Reshaping a minibinder against a polyketide cyclase family protein

A tryptophan, flanked by glutamines and followed closely by a proline and an isoleucine, marks a largely helical site on the target, a polyketide cyclase/dehydrase/lipid transport protein. The binder is a three-helix protein of 63 residues.

Target sequence: MKIKVERTGGIAAMTRVWTVDARTDSDLSQWQPILEACPWDAVPSTPRAAAAAFEAPQPDRFIYSITAGQRRAALPEQALTGPWRILVDTARAASEQSAGAFRPGPDDDAEAGSPS

Starting binder: SSELSPDLKTLLRILKAIFKNSGNRKFAYIILRTALQNFSAEDREKIIKAFRELIEEAKKKSQ

Folding the sequences together gives this model.
């Protein structure tokens, strides 16, 4: 299963893309609680539908387009709350670790009790 | 100051479910660390304490 987050907008109308490939059964079981917490049926599935469903477009705000397997969602930044924010932020972090520009997090047994 | 915000409750529910489904502390830690950037210092302390309790509960189950 591929998880894709596209962020479009801002001053330069730029698009940023983060992709995560959840291939193993372990990967899928890690992502499942986040994906199931998101109300996919309660939000538009495309950026065009999101623009029609929300108030007047604001050109300096971001619109997020999210795909997880066959599930699709599109939300403006101000609607990216709760489980949607968790999904997007986690996918960005996981994608950046896979790109090799970001060091992996600590091992399970490396840091006991550290808050940060 | 004893009540958790709806966003904190949602985060804790997701973390608990990840722990139940996979037991993957590393993935749960990434989610926690990433999400904490969006909360106040007071809310951060509450969720870190709740997460530590989750880990302690899991250790008792494995004994």

All structures here are computed, and each effect comes from comparing predicted interfaces rather than from measurement. At the start, binder helix 1 lays Thr10, Leu11, Ile14, Ala17 and Ile18 across target Pro33, Ile34, Ala37, Pro83 and Ile86. Binder helix 2 contributes Phe27, Ile31 and Asn38. Each mutant is made from the running best and compared with it.

Binding is evaluated for Arg13Leu/Ile30Val/Arg52Thr, which is predicted neither to help nor to hurt. Binder Arg13 only grazes target Ala37, as binder Ile30 does target Ala93 and Gln97, so little seems to be lost when these contacts go. Position 52 in binder helix 3 has no lasting contact either way. The starting design is retained.

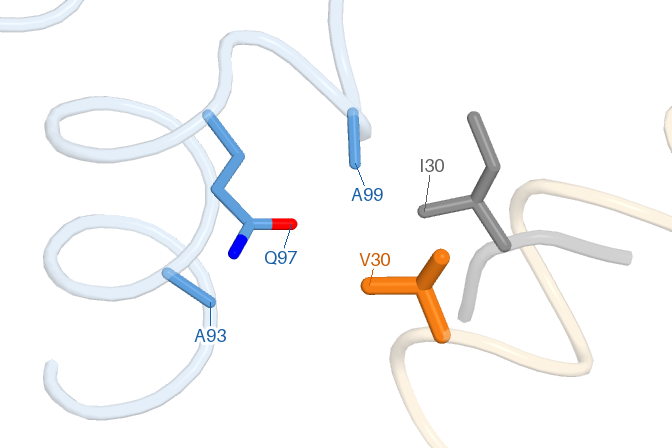
Ile30Val is shown with the old side chain in gray, the new one in orange, and target Ala93, Gln97 and Ala99 in blue. Here and below, any dashes link polar atoms that lie close in one sampled model; only those that persist from model to model count as bonds in the text.

Bearing Ile30Leu/Thr34Ala, the binder is predicted to bind more strongly, and it becomes the running best. Glancing contacts along binder helix 2 turn into packing: Leu30 rests on target Ala93 and Ala94, and Ala34 on target Asp89. Both new residues favor helices more than their beta-branched predecessors and may let this one seat more closely, though their contributions cannot be separated.

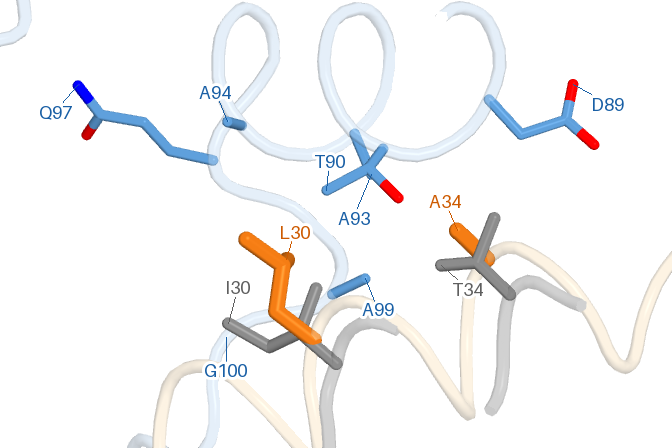
Ile30Leu/Thr34Ala is shown with target residues including Asp89, Thr90, Ala93 and Ala94.

If Lys26Arg/Ile31Val/Ala41Pro is introduced, binding is expected to improve, and these changes are carried forward. Binder Ile31 packs against target Ile34 and Thr90, whereas the shorter valine only brushes them and Ile86. Binder positions 26 and 41 have no steady partner before or after, so the contacts do not explain the gain.

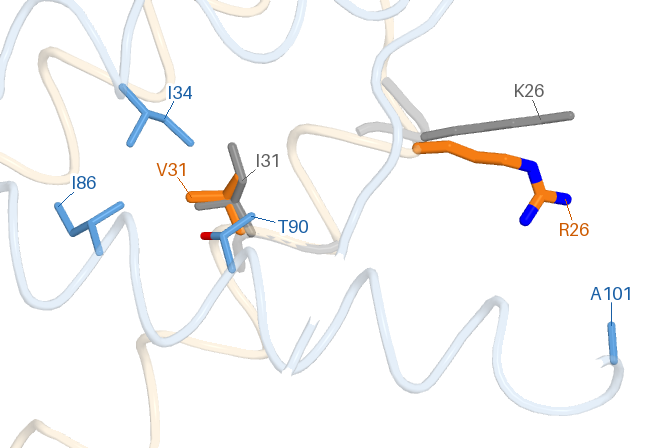
Ile31Val and Lys26Arg are shown with target Ile34, Ile86, Thr90 and Ala101.

When Asp7Glu/Phe27Gln is evaluated, it hurts predicted binding severely and is discarded. Binder Phe27 nestles among target Gln30, Trp31, Ile34 and Thr90, while glutamine instead hydrogen bonds to target Ser26. Despite some new packing elsewhere, binder Asn24 loses its hydrogen bond and Leu30 its packing. Binder position 7 merely trades one faint contact for another, making the missing ring the likelier cause.

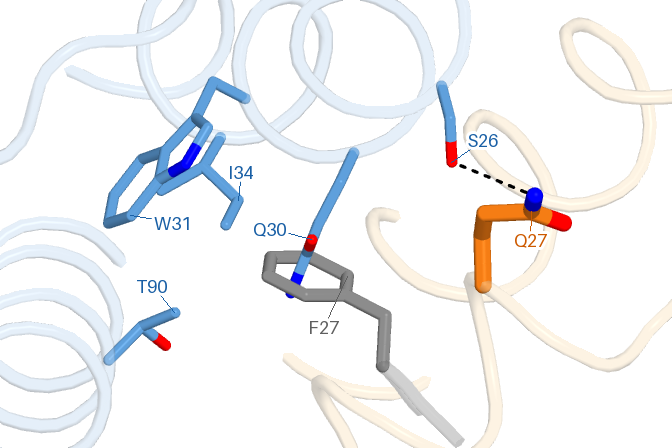
Phe27Gln is shown with target Ser26, Gln30, Trp31, Ile34 and Thr90.

Carrying Ser40Asp/Lys61Ala, the binder has about the same predicted affinity, and the running best stands. Neither its loop position 40 nor its helix 3 position 61 engages the target with either side chain.

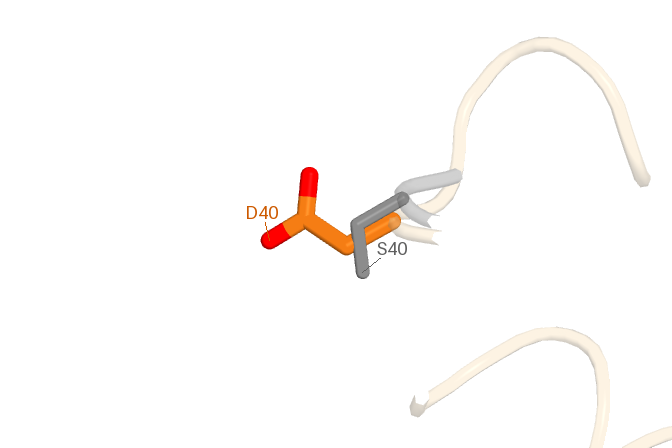
Ser40Asp is shown with no target residue near enough to draw.

If the binder receives Ile18Thr/Phe27Thr/Gln37Lys, binding is expected to weaken, so this mutant is set aside. Binder Thr27 hydrogen bonds to target Gln30 but gives up the ring's contacts with Trp31, Ile34 and Thr90. Binder position 18 shifts from target Pro33 to Ile34, and position 37 loses a light touch on target Asp89. The new polar bonds apparently cannot repay the lost nonpolar packing.

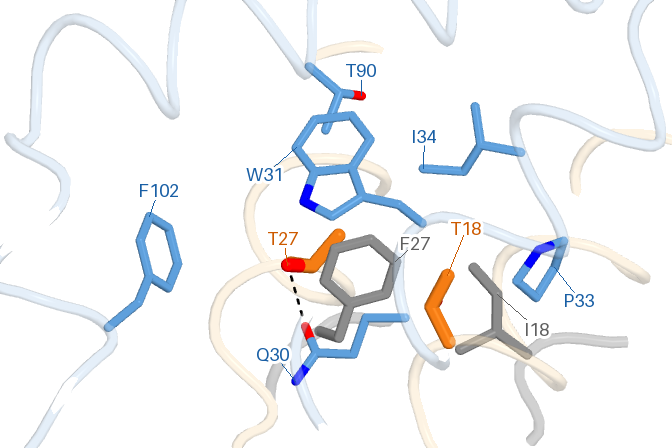
Phe27Thr and Ile18Thr are shown with target residues including Gln30, Trp31, Pro33 and Ile34.

Evaluation of Asp7Glu/Phe19Leu/Gln37Pro indicates that it helps predicted binding, and it becomes the running best. None of the new side chains holds a steady contact, and faint ones with target Gly82 and Asp89 disappear. Binder Ile18, however, gains packing against target Ile34, which suggests an indirect adjustment of helix 1.

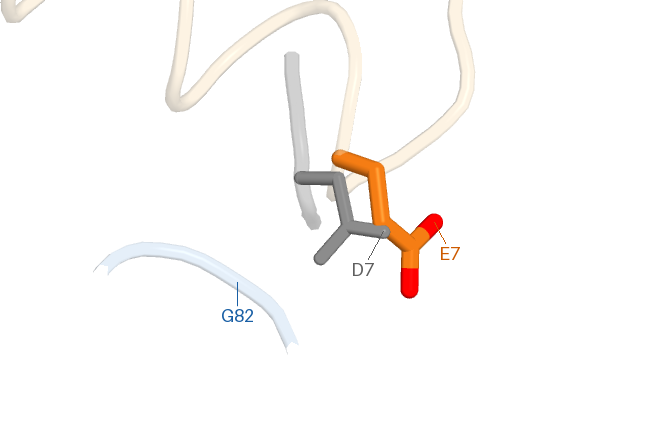
Asp7Glu is shown with target Gly82.

With Leu30Val/Arg33Leu/Asn38Tyr, the binder is predicted to bind far less strongly, and the changes are dropped. Binder Val30 only skims target Ala93 and Gln97, where leucine lay against Ala93 and Ala94. Binder Tyr38 packs against target Arg85 and Asp89 but lacks asparagine's hydrogen bond to the latter. Either loss could matter, while binder position 33 stays out of contact.

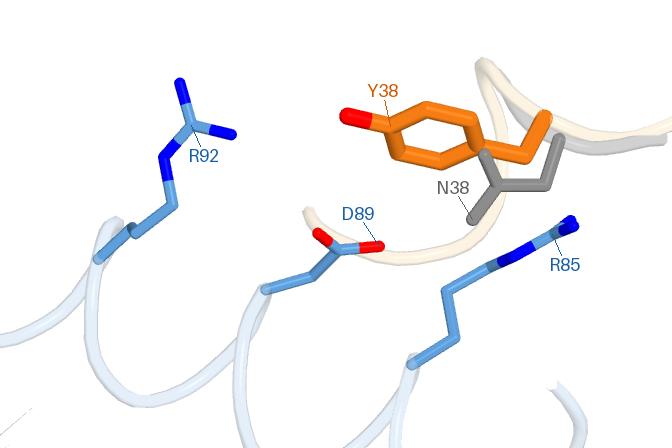
Asn38Tyr is shown with target Arg85, Asp89 and Arg92.

If Leu11Tyr/Asn38Asp is introduced, modelled binding weakens, and the running best is unchanged. Binder Tyr11 still meets target Ile86, and binder Asp38 still meets target Arg85. However, a carboxylate now sits beside target Asp89 in place of a hydrogen-bonding amide. Repulsion is a plausible cause, although tyrosine's bulk may contribute.

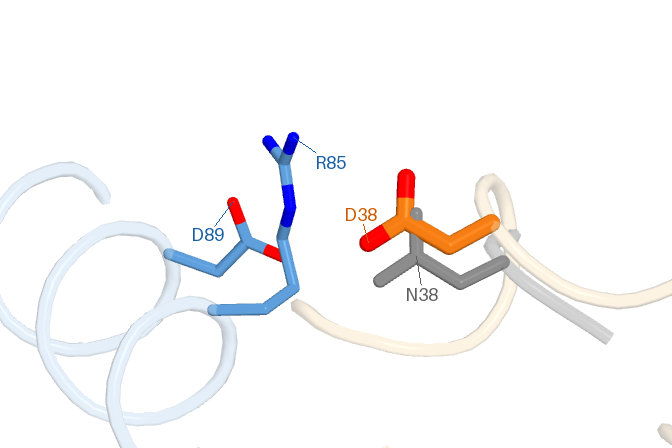
Asn38Asp is shown with target Arg85 and Asp89.

Binding is evaluated for Asn24Ser, which is predicted to help and is kept. This binder loop residue preserves its hydrogen bond to target Gln30 and now also packs against it. Because the change is made alone, it earns the credit, perhaps because the shorter side chain lets the loop approach more closely.

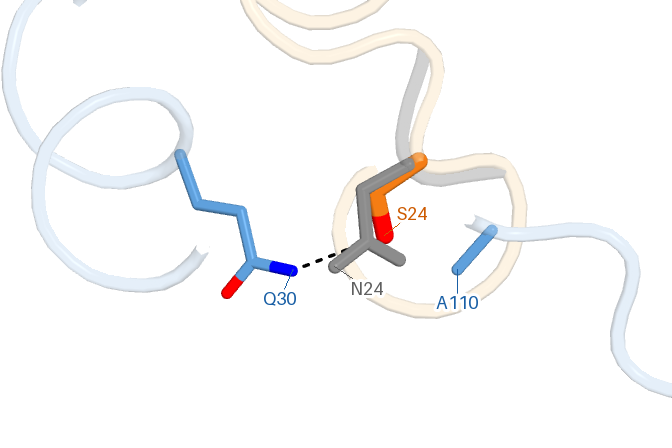
Asn24Ser is shown with target Gln30 and Ala110, the old binder overlaid on the new pose.

Bearing Lys20Met/Arg25Lys/Phe27Leu, the binder has weaker computed binding, and the mutant is passed over. Binder Leu27 reaches target Gln30 and Trp31 but not Ile34 or Thr90. The salt bridge from binder Arg25 to target Asp109 also goes, as does the packing of binder Asn38 on target Arg85, so the cause may be shared. Binder position 20 remains without a partner.

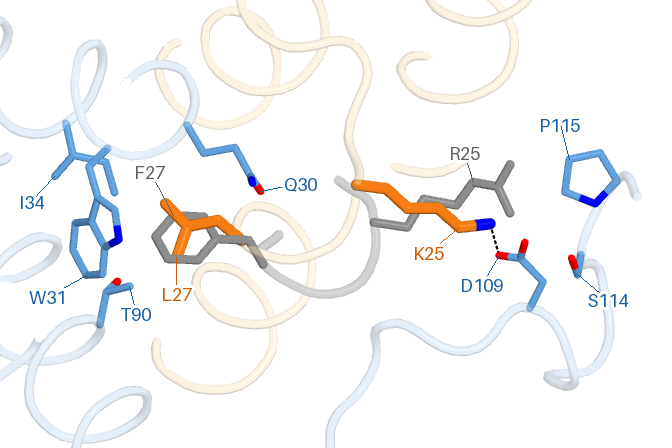
Phe27Leu and Arg25Lys are shown with target residues including Trp31, Ile34, Thr90 and Asp109.

If Leu11Val/Phe27Asn/Leu30Trp is introduced, binding is expected to weaken greatly, and the mutant is rejected. It cannot be placed reliably on the target, so its contacts are unknown. All three original binder residues supply nonpolar packing, which shrinking one, making another polar and enlarging the third may well disrupt.

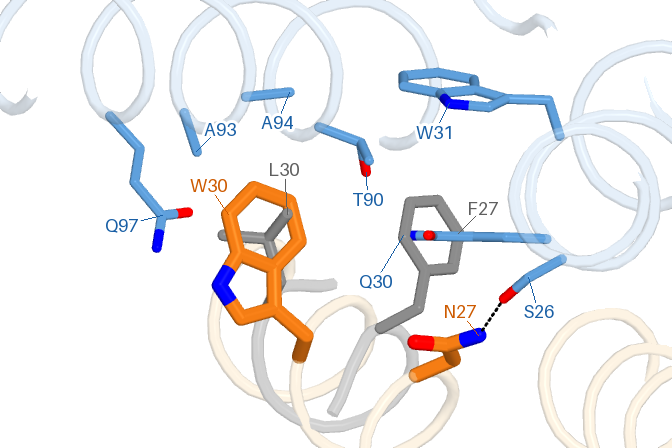
Phe27Asn and Leu30Trp are shown with target residues including Gln30, Trp31, Ala93 and Ala94.

Evaluated alone, Lys9Arg neither helps nor hurts predicted binding and is not adopted. This position in binder helix 1 keeps its positive charge and forms no lasting contact with the target.

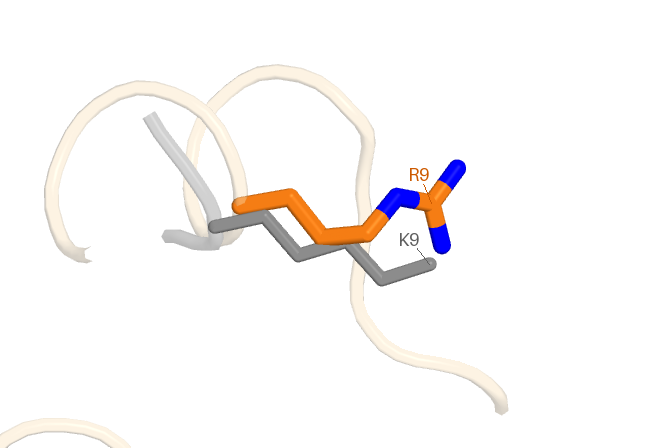
Lys9Arg is shown with no target residue close enough to appear.

With Ala17Tyr/Phe27Leu, the binder is predicted to bind much less strongly, and the running best stands. Binder Leu27 again misses target Ile34 and Thr90, while binder Ser22 loses its contact with target Ser29, and Ser24 its hold on target Gln30. Binder Tyr17 still lies on target Pro33, but its bulk may push the nearby loop away.

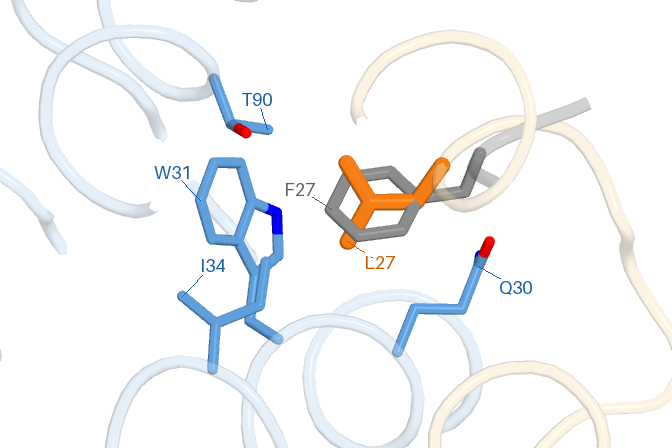
Phe27Leu is shown with target Gln30, Trp31, Ile34 and Thr90.

If Thr10Ile/Arg25Val/Val31Thr is introduced, predicted binding stays about the same, and the changes are not kept. Binder Ile10 adds target Gly82 to its contact with Pro83, and binder Arg26 gains a hydrogen bond to target Gln97. Meanwhile the salt bridge to target Asp109 vanishes, and binder Thr31 sits more loosely on target Thr90. These effects may cancel, or each may be small.

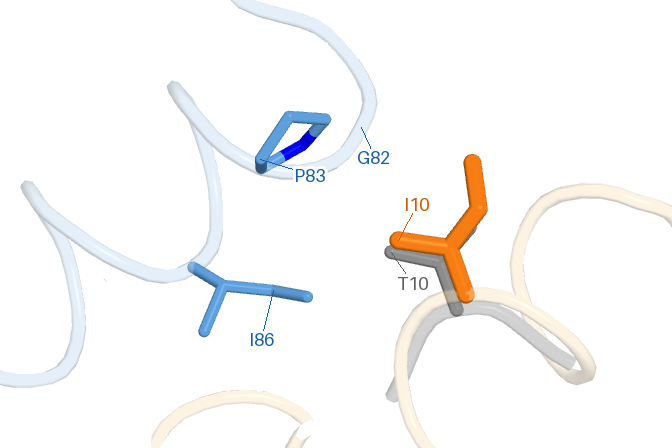
Thr10Ile is shown with target Gly82, Pro83 and Ile86.

Binding is evaluated for Lys9Arg/Thr10Ile/Asp43Glu, which makes no clear predicted difference and is not adopted. Binder Ile10 again covers target Gly82 and Pro83, but binder Ile14 loses its own contact with that proline, suggesting an even exchange. Binder positions 9 and 43 make no steady contact.

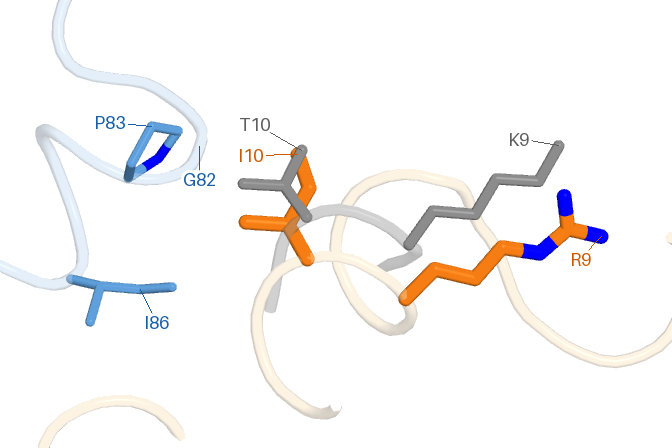
Thr10Ile and Lys9Arg are shown with target Gly82, Pro83 and Ile86.

The best design overall carries Asp7Glu/Phe19Leu/Asn24Ser/Lys26Arg/Ile30Leu/Ile31Val/Thr34Ala/Gln37Pro/Ala41Pro. It is predicted to bind far better than the starting design, with a confidently modelled interface.

Final binder: SSELSPELKTLLRILKAILKNSGSRRFAYLVLRAALPNFSPEDREKIIKAFRELIEEAKKKSQ

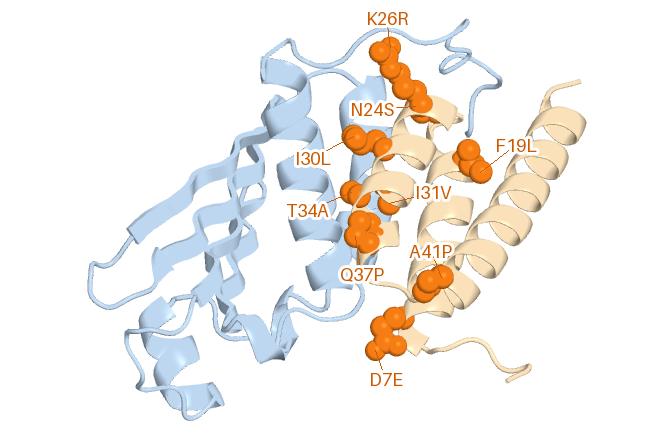
The final complex is shown with the target in pale blue, the binder in pale orange, and side chains that differ from the start as orange spheres.

The predictions favor a nonpolar center with polar contacts at its edges. At binder position 27 they favor phenylalanine, whose ring spans from target Gln30 and Trp31 to Ile34 and Thr90. Every mutant replacing it fares worse, although none changes it alone. Further along binder helix 2, the preferred combination is Leu30 against target Ala93 and Ala94, with compact Val31 and Ala34 against target Thr90 and Asp89. Binder helix 1 supplies mostly aliphatic packing from positions 10, 11, 14, 17 and 18 over the target's prolines and isoleucines.

At the edges, the predictions favor small, neutral hydrogen-bonding side chains: binder Ser24 for target Gln30 and binder Asn38 for target Asp89. Binder Asn21 and Ser22 add contacts with target Ser29, while the salt bridge from binder Arg25 appears replaceable. Judging from combined changes, the things to avoid in the binder are a smaller or polar residue at 27, an acid or a bulky ring at 38, and possibly replacing Leu30 or enlarging Ala17.